# Engineering an antibody Fv against a Dickeya DUF1496 domain-containing protein

Target sequence: MKIRAMVWWILILFPAVTWADYRECNIANGQVISCGPWFQGSAPILQNGEYRKCTIANGRVTFCATWYQGSTVVLKEGAYRECNIANGRVTFCGKWYQGKAVVNTLN

Starting heavy and light chains, each numbered sequentially: VH: QVQLVQSGAEVKKPGASVKVSCKASGYTISRYSLSWVRQAPGQGLEWMGWINPYVDDTSYNQKLQGRVTMTTDTSTSTAYMELRSLRSDDTAVYYCARGNRLTPALLVYWGQGTLVTVSS VL: DIVMTQSPDSLAVSLGERATINCKSSQSLLGSGSSINFLTWYQQKPGQPPKLLIYWASKRQSGVPDRFSGSGSGTDFTLTISSLQAEDVAVYYCQSFYEGSITFGQGTKLEIK

A model of the two together, with the target as the first chain:
């Protein structure tokens, strides 16, 4: 008999779980064309409207530091683009991106 | 199953605005981009733009520059497209259309269309 | 801006015969460093919204009959219906995705001869 999740779910998972499935994906002309296994490592991730350097284990964010500074790949104006980030916020985006990027494949 | 249900037909005069709604069901509206596409009678398809509510991003067709606004209301699962300063050549059927999560330009799901007639 | 040009504007084909529709883009739709072309084909039957048929130039969408195929690369693309059926009477549109924008071709009307 399977354990009824109702009793345990009320205690542990309501409603703080942010569903994410971060993978390294190949991008051509700003569009995802394939994705690999669950990402392991660190990447700039959008958290509550701000980019932060986050640690990701098995495709899920486990910890986020302070505001990210630098460049990262951002979905902007219908395509993945390389964008400059200052104090966690996008300041400028280039043309569509070509290469690999960490993507939330659940969203 | 994903469904996109649009508001009813409208008749407008030149210079007015129109706001077409698109109610989404079967998915979470804030997690997908939504395009708007129009088609004048007997004419081809014209992409108007899209909104991605997940990253708070919009992109509009330059030919409609300054006249179009796209929004979403997550609480009612409804997207809106407003076209201002209407002209007779804005008479068309207006569609909302949704792509796949990672390929938003592949418009798989379409609303039924909303006829907007602009006449004096 | 990208320009998408279809040919012919209309054609009539006998039942069971092959129909061929061409689409040309003013910019290459081939993804740099890949074999993927960002070209989509849609079918629109009278009184209905468009239906996605082919994506990435040659991939059939789920539920699309095997008689529909797409080919081409770069700037020149072709939709082929290998054996025309009565229900294939429609207007066919190619669509590009380029620099974050969607552009449709002008459409090709397909009729039974």
């Amino acid at each position: 008999m399977k354990i009824r999740a109702m009793v345990w779910w009320i205690l542990i998972l309501f409603p703080a779980v942010t569903w994410a499935d971060y993978r390294e994906c190949n991008i051509a002309n700003g569009q995802v064309i394939s994705c690999g296994p669950w990402f392991q490592g660190s990447a700039p991730i959008l958290q509550n409207g701000e980019y932060r350097k986050c640690t990701i284990a098995n495709g899920r964010v486990t910890f986020c530091a302070t505001w990210y500074q630098g460049s990262t790949v951002v979905l902007k104006e219908g395509a993945y683009r390389e964008c400059n980030i200052a104090n966690g916020r996008v300041t400028f985006c280039g043309k569509w991106y070509q290469g690999k990027a960490v993507v939330n494949t659940l969203n | 199953q994903v469904q996109l249900v649009q508001s009813g037909a409208e008749v407008k005069k030149p210079g007015a605005s129109v706001k077409v709604s698109c109610k989404a069901s079967g998915y979470t509206i804030s997690r997908y981009s939504l395009s708007w596409v129009r088609q004048a009678p007997g004419q081809g398809l014209e992409w108007m733009g899209w909104i991605n509510p997940y990253v708070d991003d919009t992109s509009y067709n330059q030919k409609l520059q300054g006249r179009v606004t796209m929004t979403t209301d997550t609480s009612t699962s409804t997207a809106y497209m407003e076209l201002r300063s209407l002209r007779s050549d804005d008479t068309a059927v207006y569609y909302c259309a949704r792509g796949n999560r990672l390929t938003p330009a592949l418009l798989v799901y379409w609303g039924q269309g909303t006829l907007v007639t602009v006449s004096s | 801006d990208i320009v998408m040009t279809q040919s012919p504007d209309s054609l009539a084909v006998s039942l069971g015969e092959r129909a061929t529709i061409n689409c040309k883009s003013s910019q290459s739709l081939l993804g740099s460093g890949s074999s993927i072309n960002f070209l989509t084909w849609y079918q629109q039957k009278p009184g209905q919204p468009p239906k996605l048929l082919i994506y990435w130039a040659s991939k059939r969408q789920s539920g699309v009959p095997d008689r529909f195929s797409g080919s081409g690369s770069g700037t020149d693309f072709t939709l082929t219906i290998s054996s025309l059926q009565a229900e294939d009477v429609a207007v066919y549109y190619c669509q590009s995705f380029y620099e974050g924008s969607i552009t449709f071709g002008q459409g090709t009307k397909l009729e039974i001869k």

All structures and binding outcomes here are computed predictions, and none comes from an assay.

## Light CDR-L3 and the surrounding loops

The first mutant is light Gly100Ile. The glycine lies in CDR-L3, grazing target Glu77, Gly78, Ala79 and Arg81. With isoleucine in place, the target is predicted to be engaged less well than by the starting design, which remains the working design. No reliable pose emerges, but a branched side chain may crowd this target loop.

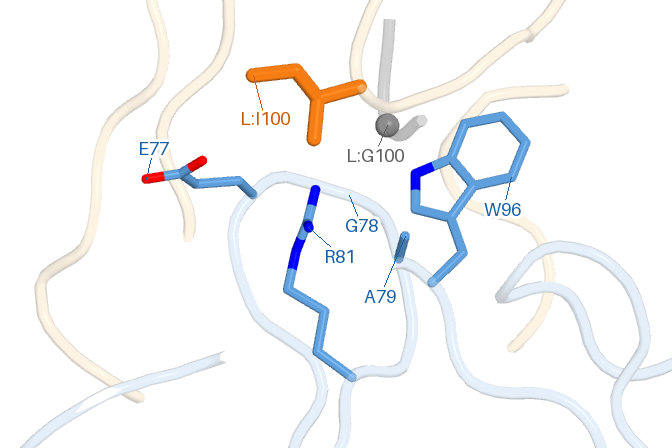
Light Gly100Ile beside target Glu77, Gly78, Ala79 and Arg81, with the old side chain gray, the new one orange and target residues blue. In every panel, a dashed line is a polar contact in that particular model; the text goes by what most predictions agree on, which may be fewer bonds.

Next comes heavy Arg101Gln + Leu102Phe with light Gly31Tyr + Gly100His. In CDR-H3, Arg101 hydrogen-bonds to the target's Leu106 backbone, and Leu102 packs against target Val32 and Thr105. Light Gly31 brushes target Ala28 and Asn29, while light Gly100 skirts target residues 77–79. With these mutations, the binder is predicted to hold the target far less firmly. The pose is uncertain, though three enlarged side chains could overfill the interface.

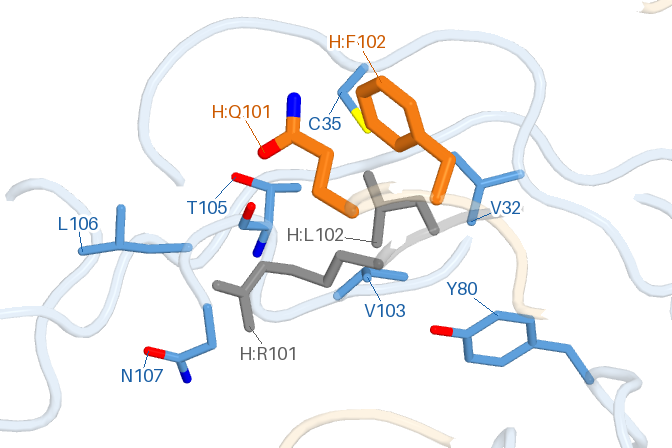
Heavy Arg101Gln + Leu102Phe near target Val32, Thr105 and Leu106.

Heavy Asp57Ser + light Phe97Met alters two contact residues. The aspartate, in CDR-H2, rests against target Lys76 and hydrogen-bonds to the target's Glu77 backbone; the phenylalanine covers target Gln31, Gly78 and Ala79. Given this pair, the mutant is expected to fall short of the working design. Its placement is unresolved, but losing a charge beside lysine or a flat packing ring could be costly.

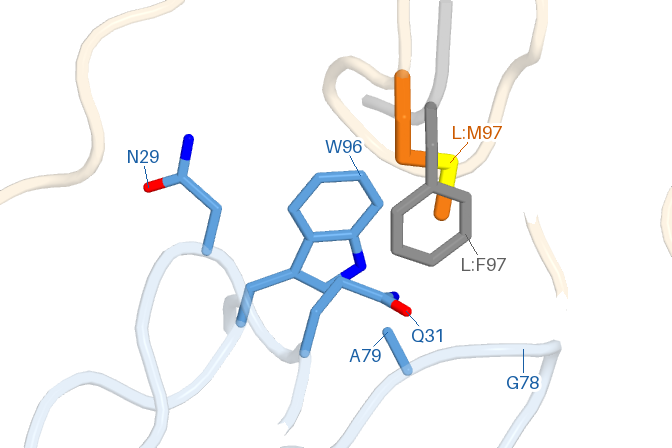
Light Phe97Met near target Gln31, Gly78 and Ala79.

In light Ile36Phe + Glu99Phe, the original CDR-L1 isoleucine touches target Ile33. The glutamate lies against target Trp96 and bonds through its backbone to target Arg81. The predicted binding verdict is unfavorable. Without a dependable pose, neither new ring can be singled out.

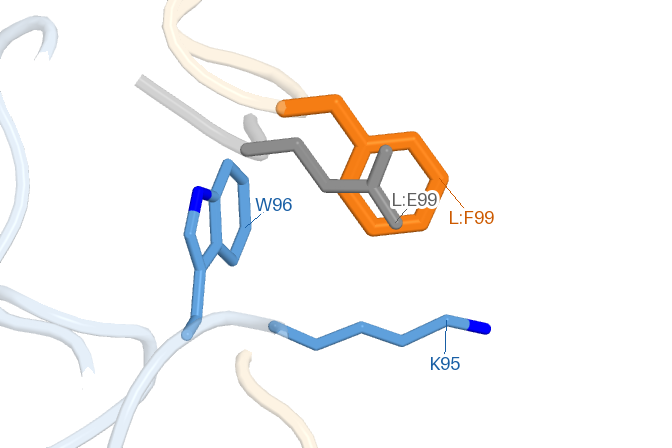
Light Glu99Phe beside target Lys95 and Trp96.

Heavy Val55Tyr + light Phe97Tyr changes a CDR-H2 valine that just reaches target Leu46 and Leu75, along with the ring over target Gln31, Gly78 and Ala79. Compared with the working design, this mutant shows a predicted gain in affinity, and both mutations are kept. Heavy Tyr55 packs against both leucines, while light Tyr97 retains the Gln31 contact and hydrogen-bonds to the target's Gly78 backbone. Fuller hydrophobic burial and the added bond may each contribute.

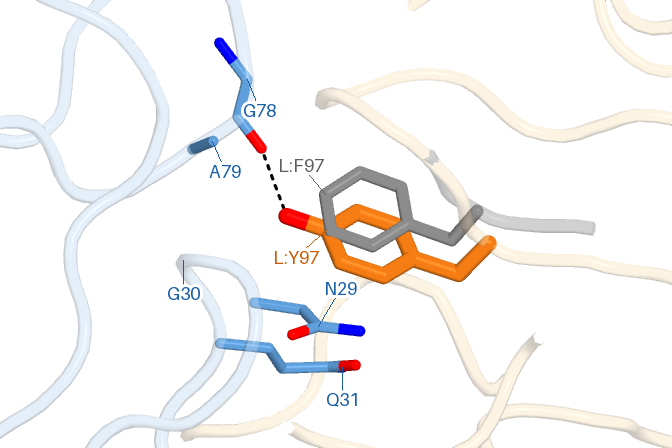
Light Phe97Tyr near target Gln31, Gly78 and Ala79.

## Heavy CDR-H3 and CDR-H2

Heavy Arg101Tyr + light Tyr97Phe replaces the residues bonded to the backbone of target Leu106 and Gly78, respectively. With these in place, modelled engagement is worse than for the working design. No trustworthy pose is available, although phenylalanine necessarily lacks the hydroxyl that tyrosine offers Gly78.

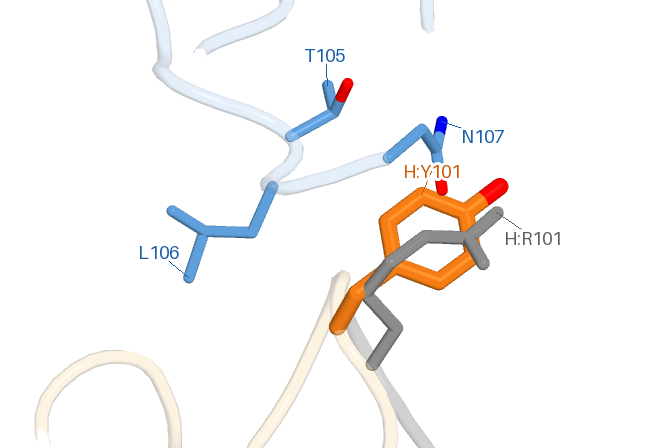
Heavy Arg101Tyr near target Thr105, Leu106 and Asn107.

Heavy Thr58Ile + Leu102Gly exchanges a threonine that skims target Glu77 and the leucine lying on target Val32 and Thr105. The binder is expected to hold the target less firmly. Its contacts cannot be read with confidence, but glycine would plausibly leave the valine uncovered.

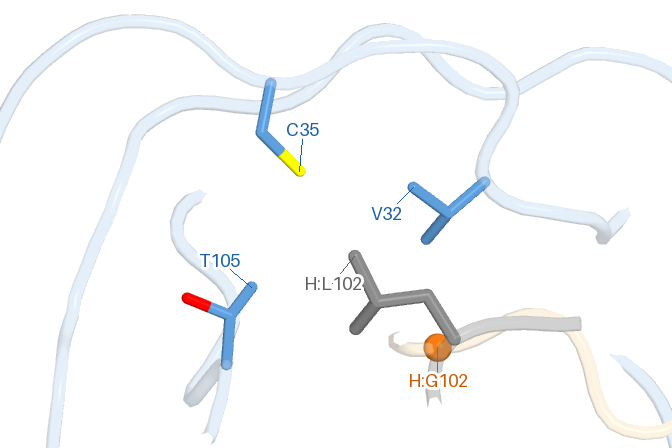
Heavy Leu102Gly near target Val32, Cys35 and Thr105.

Heavy Asp56Trp changes a CDR-H2 residue with no persistent target contact. The mutant is expected to roughly equal the working design and is not adopted. The tryptophan only grazes target Gly49, and heavy Arg31 stops packing against target Leu106. So peripheral a ring probably buries little surface.

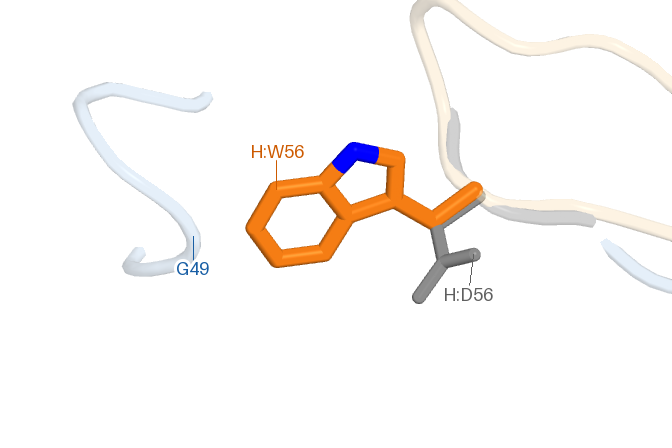
Heavy Asp56Trp beside target Gly49.

The same mutation returns in heavy Asp56Trp + Arg101Leu + Thr103Arg + Pro104Phe. Heavy Asp56 is still free of contacts, and heavy Arg101 bonds to target Leu106. Heavy Thr103 and Pro104 both brush target Gln31, with the threonine also near target Val32. The computed verdict on binding is favorable, and all four mutations enter the working design.

Heavy Phe104 now packs against target Gln31, Leu75 and Gly78, heavy Leu101 against target Thr105 and Asn107, and heavy Trp56 against target Gly49. Heavy Arg103 remains marginal, while heavy Arg31 trades packing on target Leu106 for a bond to the target's Asn104 backbone. Since Trp56 alone was neutral, the gain probably involves CDR-H3, perhaps through a ring filling space that proline left open.

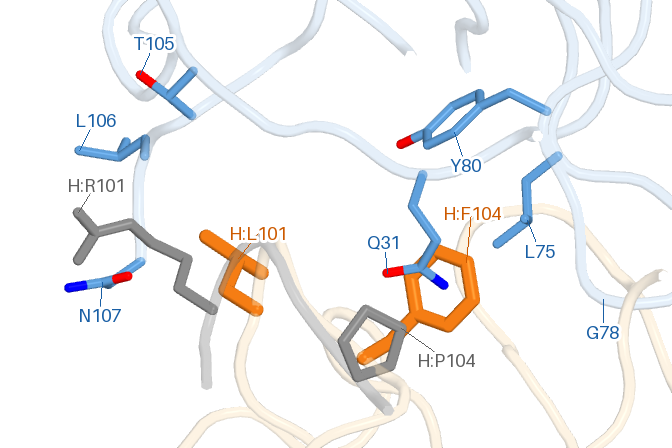
Heavy Arg101Leu + Pro104Phe among target Gln31, Leu75, Gly78, Thr105 and Asn107.

## The target's tail and the Leu75 surface

Heavy Arg31Ser + light Gly100Leu replaces the CDR-H1 arginine bonded to the backbone of target Asn104 and Leu106, plus the glycine beside target residues 77–79. Relative to the working design, this mutant shows a large predicted loss of affinity. The pose is undetermined. Serine may be too short for those bonds, and leucine may crowd the loop, as suspected for isoleucine and histidine.

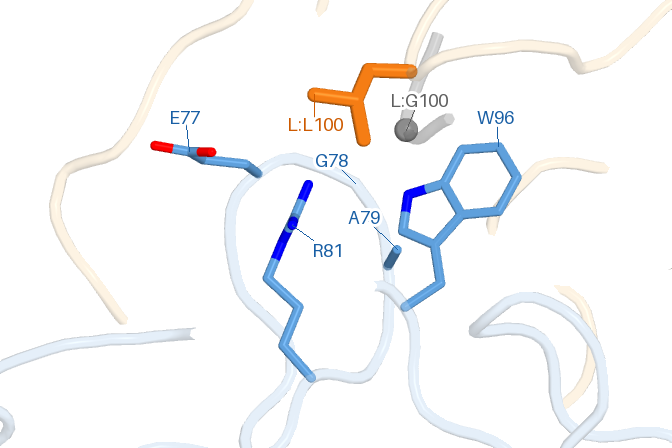
Light Gly100Leu beside target Glu77, Gly78 and Ala79.

In heavy Tyr55Val + Leu101Lys, the outgoing tyrosine packs on target Leu75 and now hydrogen-bonds to target Tyr80; the leucine contacts target Thr105 and Asn107. With both replaced, the target is predicted to be engaged less well. Valine scarcely reaches Leu75, and lysine only brushes Asn107. Heavy Arg31 and Asp57 also lose bonds to the target backbone, which a new bond from light Ser32 to target Gln98 apparently cannot offset.

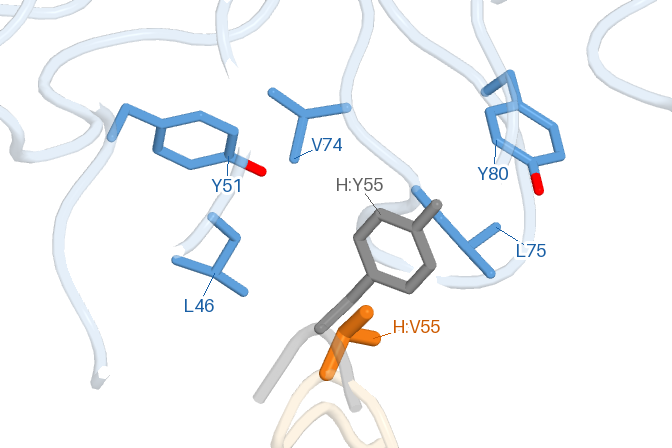
Heavy Tyr55Val near target Leu46, Leu75 and Tyr80.

The next mutant combines heavy Asn52Thr + Tyr55Leu with light Ser34Asn + Tyr97Lys. Both heavy residues touch target Leu75, with the tyrosine also bonded to target Tyr80. Light Ser34 skims target Ala28 and Ile33, and light Tyr97 meets target Gln31 and Gly78. The binder's computed hold on the target is weaker. Most of these contacts survive, even the Gly78 bond, now made by lysine. However, the Tyr80 bond disappears, heavy Leu101 loses its packing and heavy Arg31 releases target Asn104, which may outweigh new packing elsewhere.

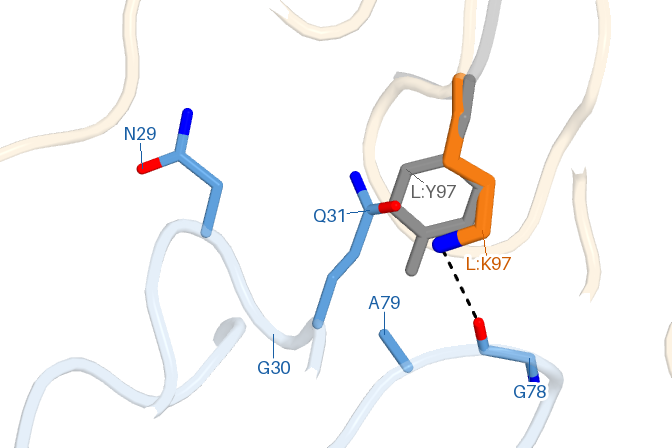
Light Tyr97Lys near target Gln31 and Gly78.

Heavy Phe104Gly + light Glu99Ser removes the ring against target Gln31, Leu75 and Gly78 and shortens a side chain lying on target Trp96. This mutant is expected to fall far short of the working design. Serine still touches Trp96, but glycine makes no lasting contact, and heavy Arg31 and Leu101 shift from the target's tail toward other partners. The missing ring is the likelier cause, though it is not tested alone.

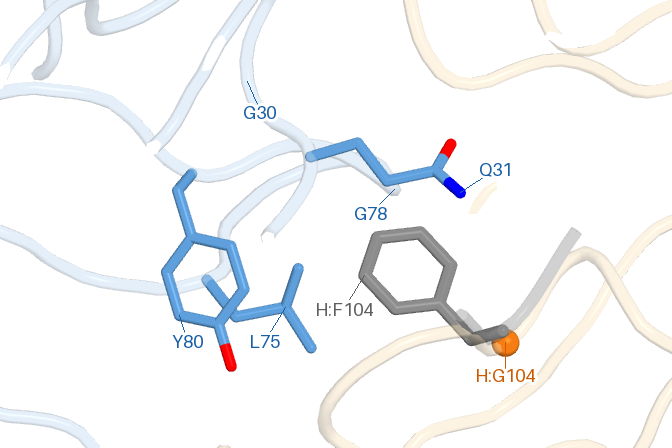
Heavy Phe104Gly near target Gln31, Leu75, Gly78 and Tyr80.

## The rim and target Glu77

Heavy Tyr32Phe + light Ser32Leu alters a tyrosine grazing target Asn107 and a serine that touches target Gln98 and bonds through its backbone to target Asn29 and Gln98. The predicted binding verdict is neutral, so the working design stays. Phenylalanine packs against Asn107, while leucine keeps the Asn29 bond and Gln98 packing. That extra contact may be balanced by losing the Gln98 bond and the bond from heavy Arg31 to target Asn104.

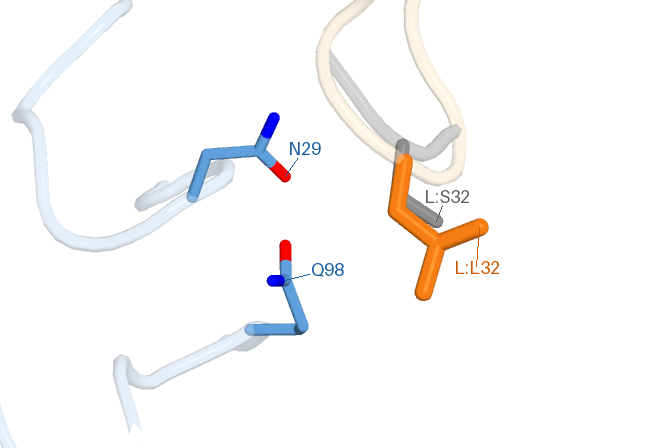
Light Ser32Leu beside target Asn29 and Gln98.

Heavy Ser59Leu changes a CDR-H2 serine resting against target Glu77. Compared with the working design, the mutant shows a predicted gain in affinity, and the mutation is retained. Leucine touches the same glutamate, so no new partner explains the result. It may cover the nonpolar stem of that side chain more fully.

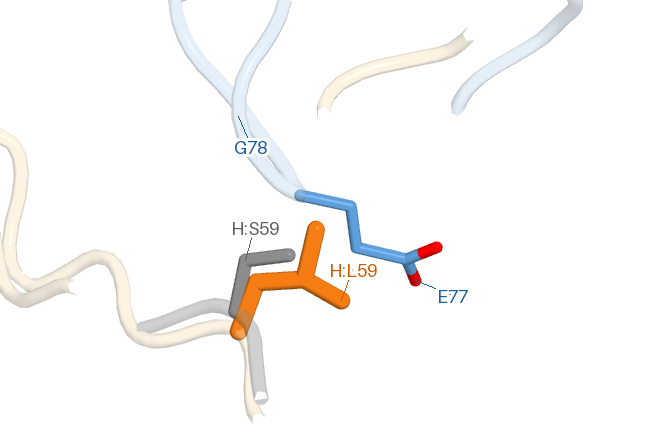
Heavy Ser59Leu beside target Glu77 and Gly78.

Heavy Leu59Ser + Ala105Asp is paired with light Tyr97Phe + Tyr98Ser. The leucine contacts target Glu77, and the alanine brushes target Gln31. Light Tyr97 meets target Gln31 and Gly78, while light Tyr98 lies against target Trp96. With these mutations in place, predicted engagement is far worse. Aspartate gains a bond to Gln31, but phenylalanine loses the Gly78 bond and both serines barely reach their partners. Several losses probably add up.

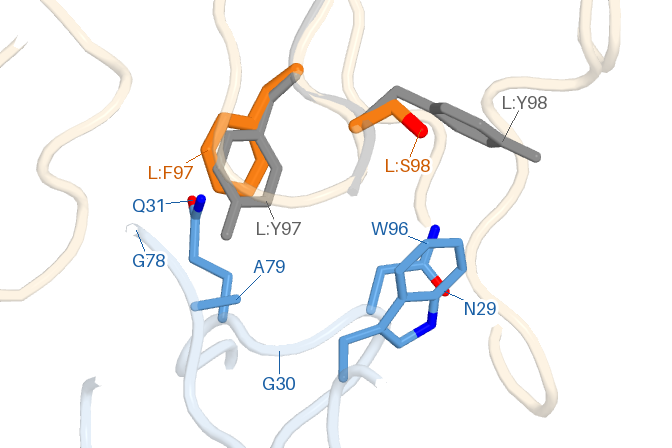
Light Tyr97Phe + Tyr98Ser near target Gln31, Gly78 and Trp96.

## The assembled interface

The best design carries heavy Val55Tyr + Asp56Trp + Ser59Leu + Arg101Leu + Thr103Arg + Pro104Phe and light Phe97Tyr. It is predicted to bind far better than the starting design, with moderate confidence in the modelled interface.

Final sequences: VH: QVQLVQSGAEVKKPGASVKVSCKASGYTISRYSLSWVRQAPGQGLEWMGWINPYYWDTLYNQKLQGRVTMTTDTSTSTAYMELRSLRSDDTAVYYCARGNLLRFALLVYWGQGTLVTVSS VL: DIVMTQSPDSLAVSLGERATINCKSSQSLLGSGSSINFLTWYQQKPGQPPKLLIYWASKRQSGVPDRFSGSGSGTDFTLTISSLQAEDVAVYYCQSYYEGSITFGQGTKLEIK

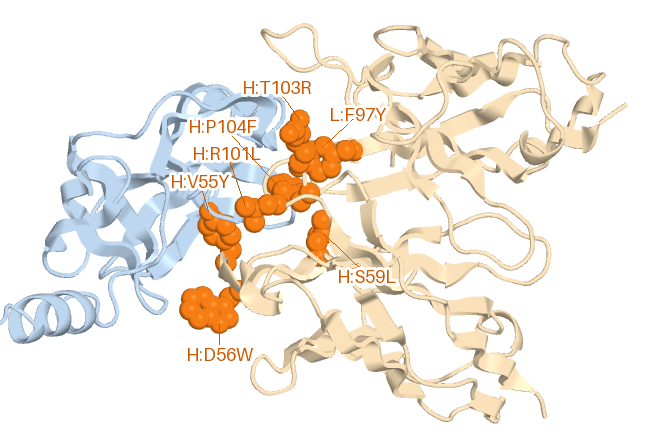
The final complex, with the target pale blue, the binder pale orange and side chains that differ from the start as orange spheres.

The predictions favor generous packing around target Leu75 and the Glu77–Gly78 loop: aromatic rings at heavy 55 and 104, and leucine at heavy 59. They also favor hydrogen bonds to exposed target backbone, from light Tyr97 to Gly78, heavy Asp57 to Glu77 and Gly78, and heavy Arg31 to Leu106. Leucines at heavy 101 and 102 cover target Val32, Thr105 and Asn107. Light Ile36, Phe38 and Trp56 surround target Ile33, and light Tyr98 and Glu99 lie against target Trp96.

Apart from heavy Leu59, the retained mutations arrive in groups, so their individual value is inferred. The predictions argue against enlarging light Gly100, cutting packing side chains back to glycine or serine, and relying on peripheral bulk alone.